Biochemist: The target is a DUF2288 domain-containing protein from a Cellvibrionales bacterium, and the binder is a 91-residue minibinder.
Target sequence: MNDNMLDNIYEQTSKIAWRELARFFAGGKVLLVDNSLNLVEVAAAVSSDSTKVVSQWVGANQLAAVSDEQALDWHQKDEHLWAVVTAPWVLVQLIKKQ
Starting binder: SNPFAYLRLFNEMMDALRKVPDLDQKHKNALLIMQIIGARYIDRMTPDQLERLEKLLDRYERRMKRGELDDDDIEDYVKEFAKLIQEVKNN

A model of the two together, with the target as the first chain:
Amino acid sequence: MNDNMLDNIYEQTSKIAWRELARFFAGGKVLLVDNSLNLVEVAAAVSSDSTKVVSQWVGANQLAAVSDEQALDWHQKDEHLWAVVTAPWVLVQLIKKQ
Amino acid sequence: SNPFAYLRLFNEMMDALRKVPDLDQKHKNALLIMQIIGARYIDRMTPDQLERLEKLLDRYERRMKRGELDDDDIEDYVKEFAKLIQEVKNN
């Protein structure tokens, strides 16, 4: 993994309201990252076309498309998520509650 | 050509294909993996490559609407798309 790529991804990671992401969801550009994974690591792998690890995560249901039901629920609750952009994708992860 | 229009068409089609009834999970996974990896190459396609993408999507959309797609058809689609993406990588 290229260190410069990781630094750029850290700079792009932010907490954002789901409602701000609605247009990206409508375009099919949002991916949900399970809390068992490191969001920055996943963004780096998607950025670098790391097909092997992406396949492993999809197969384990750790990287998935956001469903219509989930999107509606998050919209109604005004949910906030960790988000990182790696064009053309926006990767999101639920904020862990204590 | 308008790459935003093609990316949207591609994403909508990939989402629809994953919902074809009775598909084996491995094919649903293959479609999502291809969508994740392949989407970045759509804005790099030449006009000829975009025409090939559009024809590929149209062919499978028509068959999907007729209920004619099965696991073997989805595997063929994944292979055809992967070949196109590999060609785009070599532009």
Every structure and every binding verdict here comes from computation, not from a bench measurement. First round: L32W + Q35H + I36L + R40Y, all on the binder's helix 2. What do the old residues touch, and does the set improve complementarity at the interface with the target?

Structural biologist: The old contacts are unknown, because the model gives no trustworthy placement for the starting binder on the target. As for the set, no, predicted binding worsens, and the start remains the parent. The new version isn't placed reliably either. Two aromatic rings arrive at once, so crowding is a possible reason, but nothing here separates the four mutations.

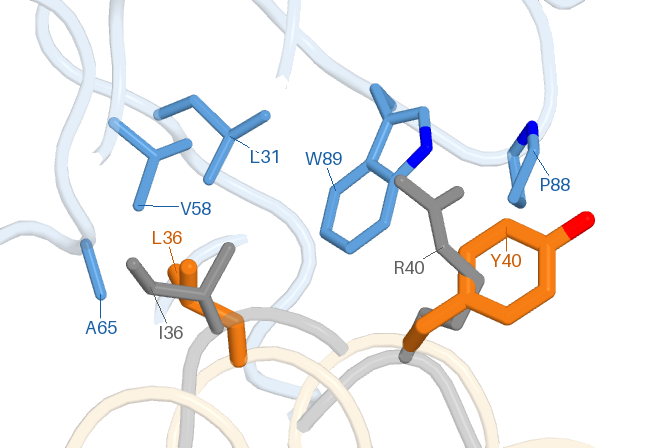
Close-up of R40Y and I36L, with the old side chains in gray, the new ones in orange and target residues L31, V58, A65, P88 and W89 in blue; the old binder is laid onto the new pose. Each close-up shows one of several predicted models, with close polar atoms joined by dashes; a bond that most other predictions lack is treated as absent in the text.

Biochemist: Next, Q35I alone, in the middle of helix 2. The parent's contacts there are still unknown. Tighter or looser binding after Q35I?

Structural biologist: Looser, by prediction, so Q35 stays. The pose is still unreliable, so there are no contacts to compare. What changes for certain is polarity: an amide gives way to a purely greasy side chain, and this position may prefer something polar.

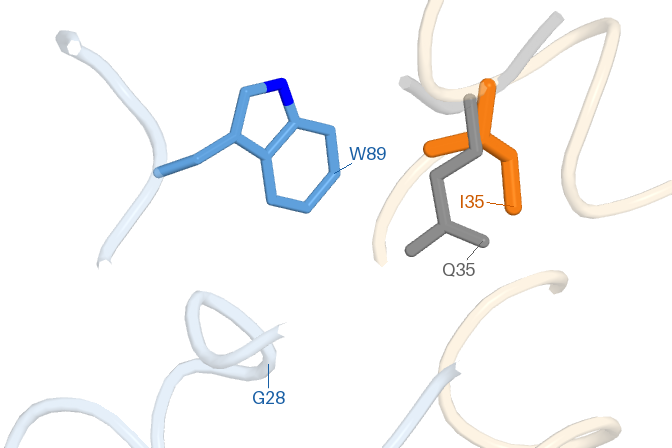
Close-up of Q35I, with target residues G28 and W89 drawn.

Biochemist: Now helix 4. Y77F removes a single hydroxyl, again from a parent with no dependable pose. Is it an upgrade over the parent for binding?

Structural biologist: No, it's a sideways move: predicted binding is about the same, and the parent is kept. Neither version has a pose that would show what residue 77 does. The likely reading is that the hydroxyl contributes little to binding.

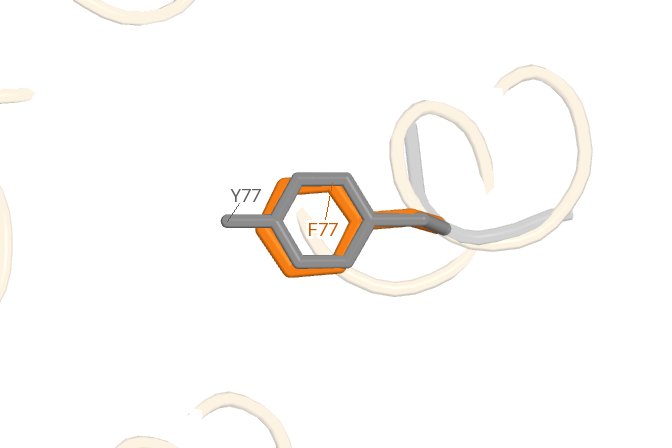
Close-up of Y77F, with no target residue near enough to be drawn.

Biochemist: Back to helix 2 for I36T, which swaps a greasy side chain for a smaller one with a hydroxyl. I36's partners can't be named yet. Favourable or unfavourable for binding?

Structural biologist: Unfavourable, according to the prediction, and I36 stays. With no settled placement for T36, the inference rests on chemistry alone: threonine offers less hydrophobic surface than isoleucine, and position 36 may need that surface.

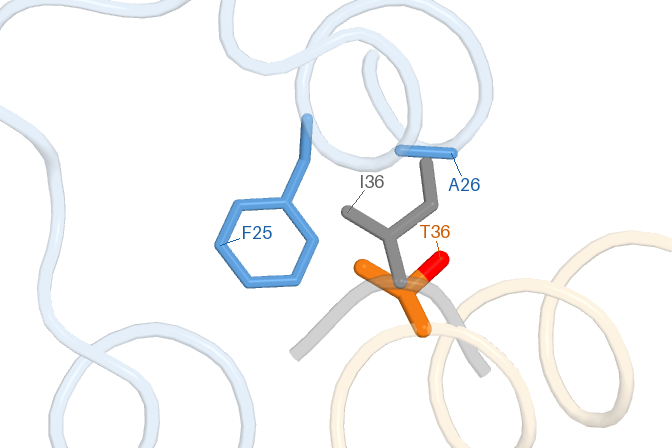
Close-up of I36T, with target residues F25 and A26 drawn and the old binder laid onto the new pose.

Biochemist: On helix 1, N11Y trades a small polar residue for a large aromatic one. N11's surroundings are also undefined in the parent. Does N11Y improve complementarity with the target?

Structural biologist: No, binding is predicted to worsen, and N11 is retained. Y11 has no reliable placement. Tyrosine is much bulkier than asparagine, so poor accommodation of that bulk is a reasonable guess, though no contact confirms it.

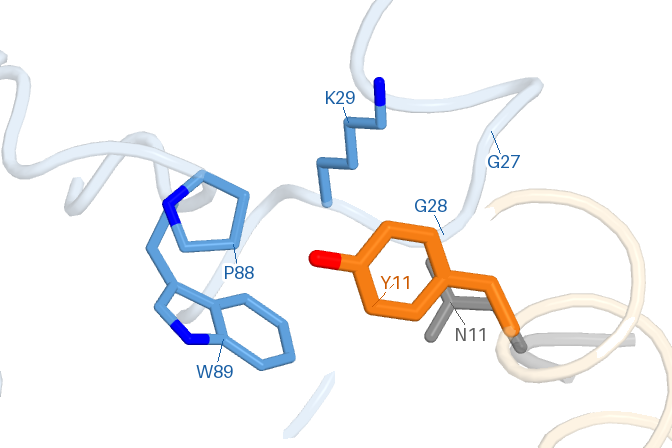
Close-up of N11Y, with target residues G27, G28, K29, P88 and W89 drawn.

Biochemist: Another set on helix 2: L32M + Q35L + I36W + Y41M. The parent's contacts at all four are unresolved. Tighter or looser?

Structural biologist: Looser, in the model's estimate, so none of the four is carried forward. The new side chains can't be placed with confidence. The set removes two polar groups and adds a bulky indole, and any of those changes could be responsible.

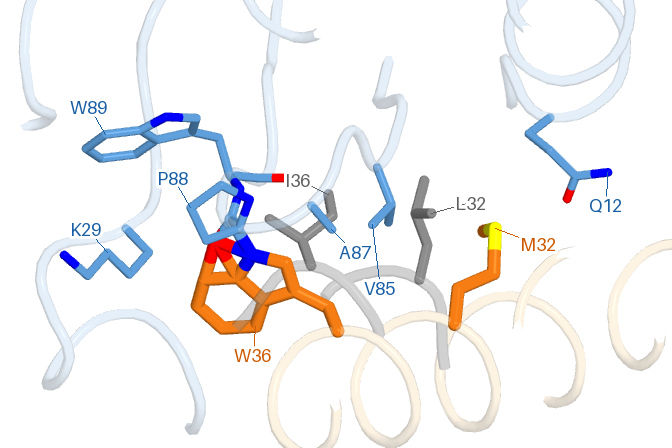
Close-up of I36W and L32M, with target residues Q12, K29, V85, A87, P88 and W89 drawn and the old binder laid onto the new pose.

Biochemist: L32D, by itself, puts a negative charge where helix 2 has a leucine. L32's partners are still unknown. Is that an upgrade over the parent?

Structural biologist: No, it's a predicted downgrade, and L32 stays. D32 has no dependable pose. Aspartate is charged and costly to bury, so the loss would make sense if position 32 faces a greasy surface.

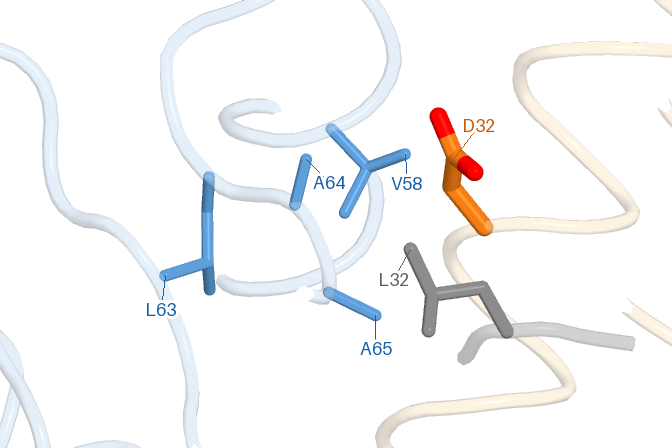
Close-up of L32D, with target residues V58, L63, A64 and A65 drawn.

Biochemist: This round spans two helices: L7M on helix 1, with Q35L + I36R + Y41M on helix 2. The old contacts remain undefined. Favourable or unfavourable?

Structural biologist: Unfavourable, as predicted, and the parent is unchanged. There is still no trustworthy placement. Swapping isoleucine for a charged arginine at 36 is a plausible culprit, but three other mutations came with it.

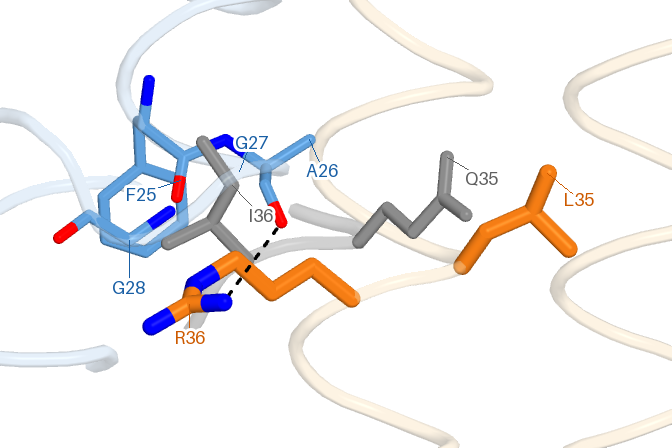
Close-up of I36R and Q35L, with target residues F25, A26, G27 and G28 drawn and the old binder laid onto the new pose.

Biochemist: R18M, late in helix 1, replaces a positive charge with a flexible, greasy side chain. R18's role can't be read from the parent. Does R18M improve the fit to the target?

Structural biologist: No, predicted binding worsens, so R18 remains. M18 has no settled contacts. The lost positive charge may matter, either to the target or to the binder's own fold, and the model can't say which.

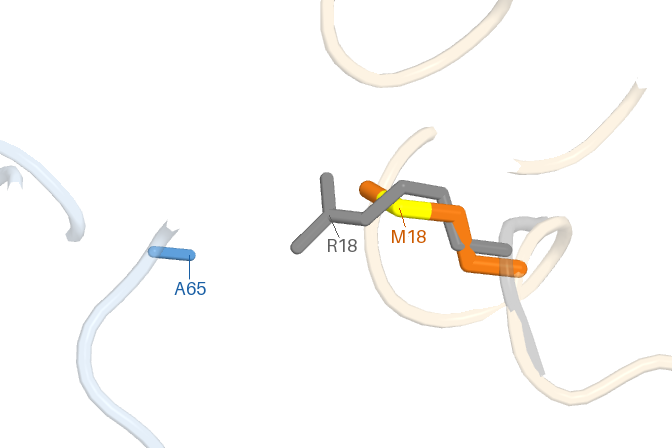
Close-up of R18M, with target residue A65 drawn.

Biochemist: L23N, near the start of helix 2, exchanges a greasy residue for a polar one. L23's contacts are as undefined as the rest. Tighter or looser binding?

Structural biologist: Tighter, and by a large predicted margin, so L23N is carried forward into a new parent. This version also has a pose worth reading. Yet N23 itself makes no steady contact with the target, so the contacts don't explain the gain.

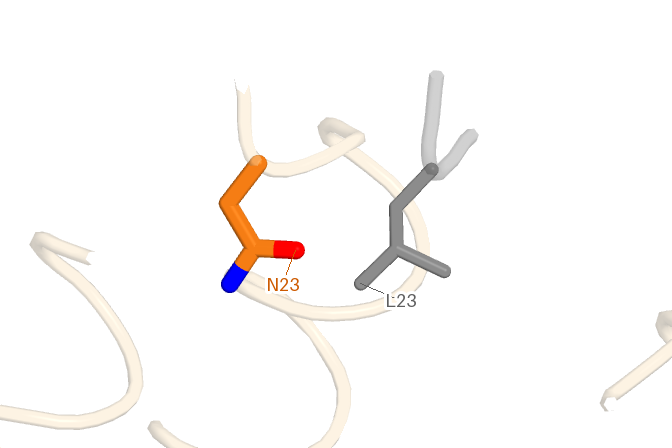
Close-up of L23N, with no target residue near enough to be drawn and the old binder laid onto the new pose.

Biochemist: With that pose, old contacts can be named. I33, on helix 2, sits against target S55 and V58. Is I33H an upgrade over the parent?

Structural biologist: No, it's a downgrade, and the predicted loss is large, so I33 stays. The reliable pose disappears, leaving no contacts to assign to H33. Histidine is more polar than isoleucine and probably suits the neighbourhood of V58 less well.

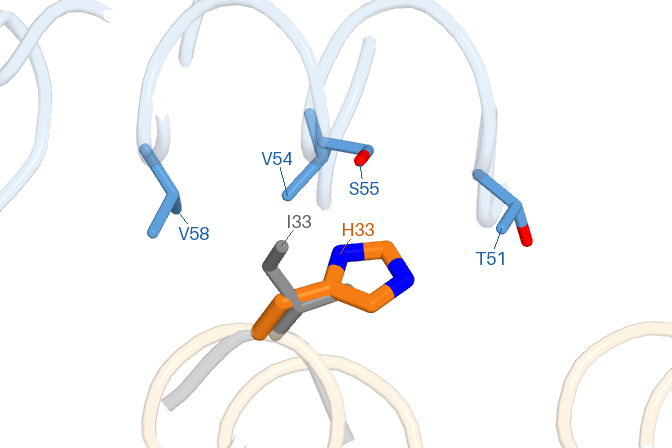
Close-up of I33H, with target residues T51, V54, S55 and V58 drawn.

Biochemist: Now I33Q + Q35K + I36L on helix 2, plus P47D on helix 3. I33 touches target S55 and V58; Q35 lies on W89; I36 fills a greasy patch of L31, V46, V54, L63 and W89; P47 has no steady contact. Favourable or unfavourable?

Structural biologist: Unfavourable, and strongly so in the prediction. The parent holds, and the confident pose is lost again. I33Q gives up hydrophobic surface beside V58, which could contribute, but the round can't assign blame among the four.

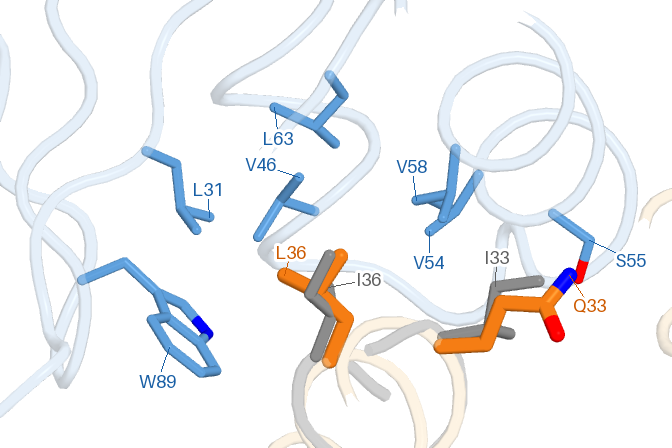
Close-up of I36L and I33Q, with target residues L31, V46, V54, S55, V58, L63 and W89 drawn.

Biochemist: Another four on helix 2: L32Y + Q35V + I36E + R40H. L32 rests on target V58 and A64, and Q35 and I36 are placed as before. R40 hydrogen-bonds to the backbone of V46 and A87, packs on S47 and P88, and forms a salt bridge with D49. Does the set improve complementarity?

Structural biologist: No, binding is predicted to become far worse, and the parent stands. No dependable pose survives. I36E would bring a negative charge to a greasy patch, a likely problem, though the other three changes may share in the loss.

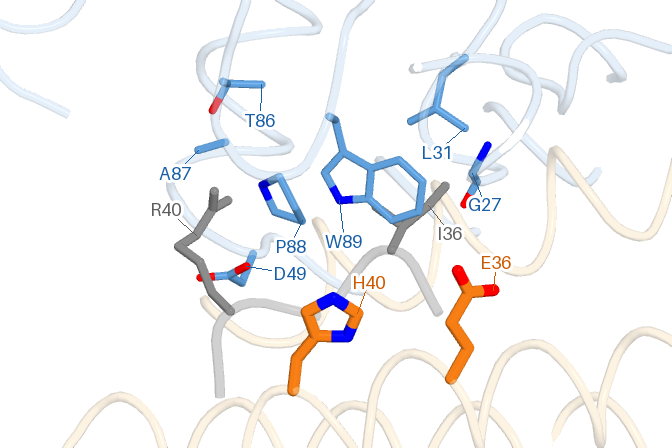
Close-up of R40H and I36E, with target residues G27, L31, D49, T86, A87, P88 and W89 drawn and the variant laid onto the earlier design's pose.

Biochemist: A39S is a small change on helix 2. A39 packs on target P88 and W89. Tighter or looser?

Structural biologist: Neither, really: predicted binding is about the same, and A39 stays in the parent. S39 keeps its contact with P88 but not the one with W89. Serine is nearly as small as alanine, which probably explains why the site tolerates it.

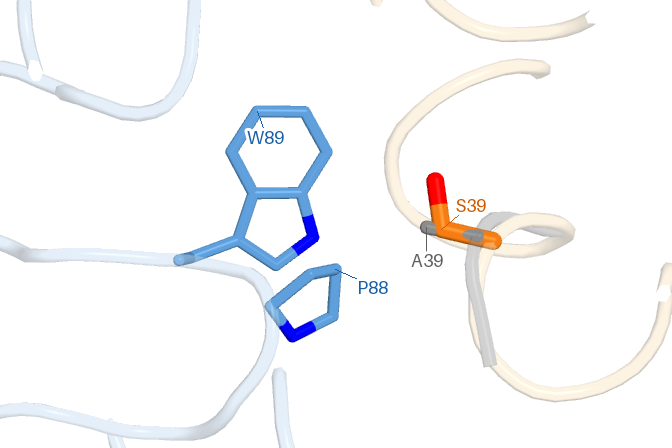
Close-up of A39S, with target residues P88 and W89 drawn.

Biochemist: L32V trims the leucine that touches target V58 and A64. Is it an upgrade over the parent?

Structural biologist: No, it's a large predicted downgrade, and L32 is kept. V32 still reaches V58 but loses A64. Valine is greasy too, so the likely shortfall is size: the shorter side chain covers less of the target.

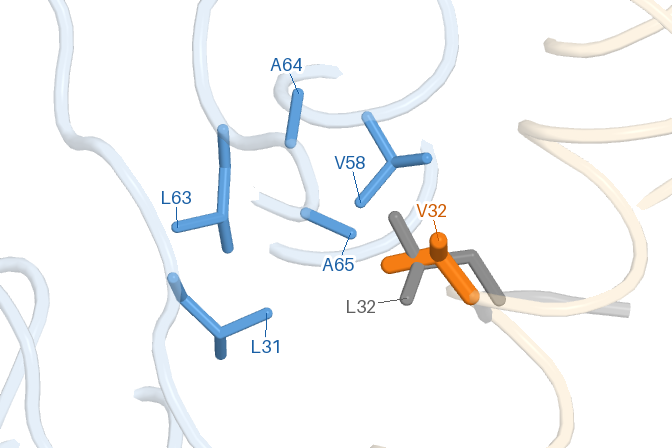
Close-up of L32V, with target residues L31, V58, L63, A64 and A65 drawn.

Biochemist: I36Y tests a larger aromatic residue against that patch of L31, V46, V54, L63 and W89. Favourable or unfavourable?

Structural biologist: Unfavourable, with a large predicted loss, so I36 remains. The pose is no longer trustworthy, and Y36 has no contacts to report. Tyrosine is bigger and carries a hydroxyl, so it may not fit where isoleucine does.

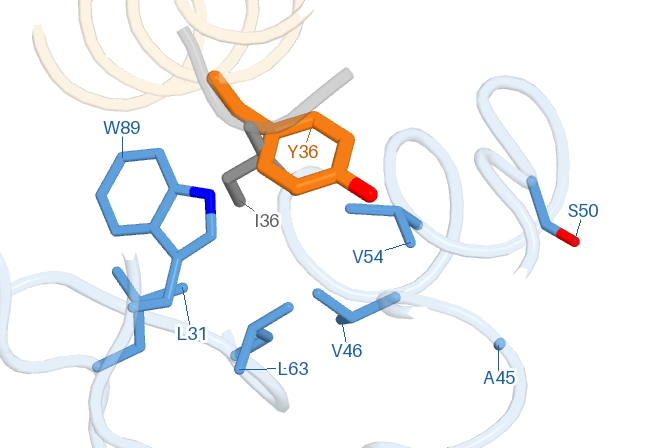
Close-up of I36Y, with target residues L31, A45, V46, S50, V54, L63 and W89 drawn.

Biochemist: I33M keeps the side chain greasy but makes it longer and unbranched. I33 touches target S55 and V58. Does I33M improve complementarity?

Structural biologist: Yes, predicted binding improves by a large margin, and I33M joins L23N in the new parent. M33 touches the same two residues. Elsewhere, L9 now packs on T51, and E12 hydrogen-bonds to T51 and to the backbone of K52, while R40 loses its salt bridge with D49 and Y41 its packing there. The flexible methionine may let helix 1 settle closer.

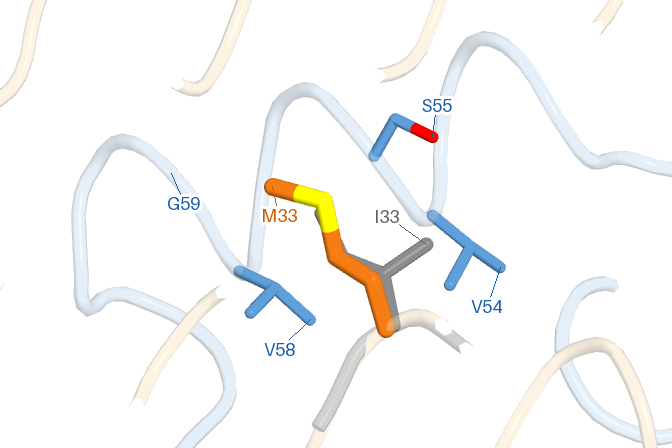
Close-up of I33M, with target residues V54, S55, V58 and G59 drawn.

Biochemist: Four together: N11D on helix 1, Q35K + A39S on helix 2 and P47D on helix 3. Q35 packs on target W89 and A39 on P88; N11 and P47 have no steady contact. Tighter or looser?

Structural biologist: Tighter, a plain predicted gain, and all four enter the new parent. K35 stays on W89. S39 now packs on both P88 and W89 and hydrogen-bonds to W89. D11 and D47 still make no steady contact, while the unchanged K89 gains a salt bridge with D49. The new polar contacts may help, but the gain belongs to the set.

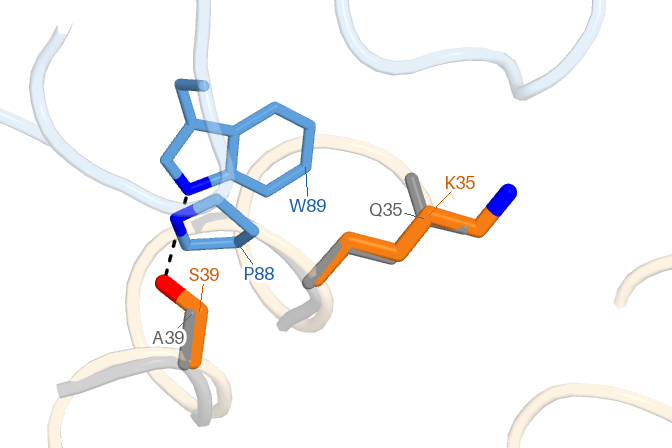
Close-up of A39S and Q35K, with target residues P88 and W89 drawn.

Biochemist: R40Y, alone this time. In this parent, R40 packs on target S47 and S48. Is it an upgrade?

Structural biologist: No, it's a predicted downgrade, and R40 stays. Y40 actually touches more residues: V46, S48, D49 and T51. But I36 loses V46, and K89 loses its salt bridge with D49. The bulky ring probably gains its own contacts at its neighbours' expense.

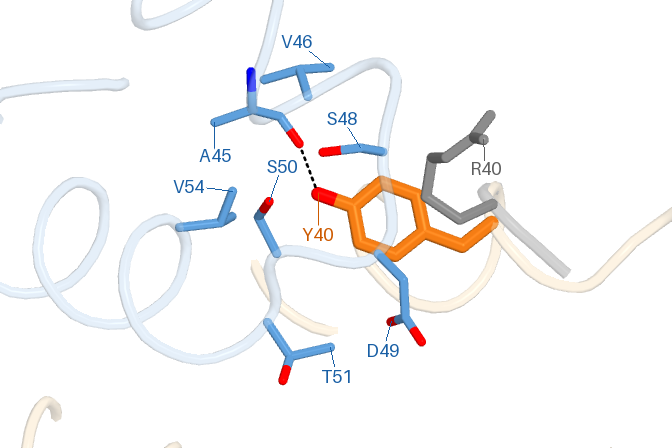
Close-up of R40Y, with target residues A45, V46, S48, D49, S50, T51 and V54 drawn.

Biochemist: So which design finishes as the overall best?

Structural biologist: The parent from the round before R40Y, carrying N11D, L23N, I33M, Q35K, A39S and P47D. It is predicted to bind far better than the start, with a confident modelled interface.
Final binder: SNPFAYLRLFDEMMDALRKVPDNDQKHKNALLMMKIIGSRYIDRMTDDQLERLEKLLDRYERRMKRGELDDDDIEDYVKEFAKLIQEVKNN

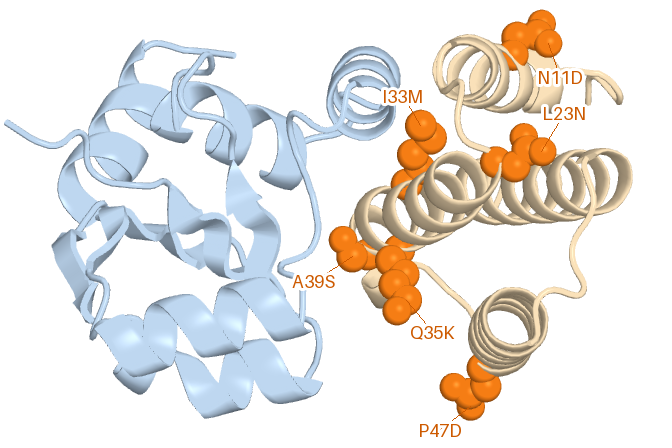
The whole final complex, with the target in pale blue, the binder in pale orange and the side chains that differ from the start as orange spheres.

Biochemist: What does this target want from a binder?

Structural biologist: The predictions favor a greasy stripe along helix 2. Position 36 wants isoleucine against L31, V46, V54, L63 and W89: threonine and tyrosine each lose alone, and every set that changes it loses too. Position 32 wants leucine on V58 and A64; valine is too short, and aspartate also loses. Position 33 favors methionine over isoleucine, and histidine there is costly.

Biochemist: And around that stripe?

Structural biologist: Polar or small side chains. At 35, isoleucine loses alone, while lysine appears in one winning set and one losing set, so its own value is unsettled. At 39, serine is neutral alone and part of a winning set later. Arginine is preferred to tyrosine at 40. E12 meets T51 and K52, N29 hydrogen-bonds to the backbone of V58 and G59, and Y41 and K89 both engage D49; none of these was tested alone, but they look worth keeping.

Biochemist: What should be avoided?

Structural biologist: Charge or extra bulk in the greasy stripe, and trimming at 32. Contacts aren't the whole story, either: L23N brings a large predicted gain without touching the target, and R40Y loses despite touching more of it.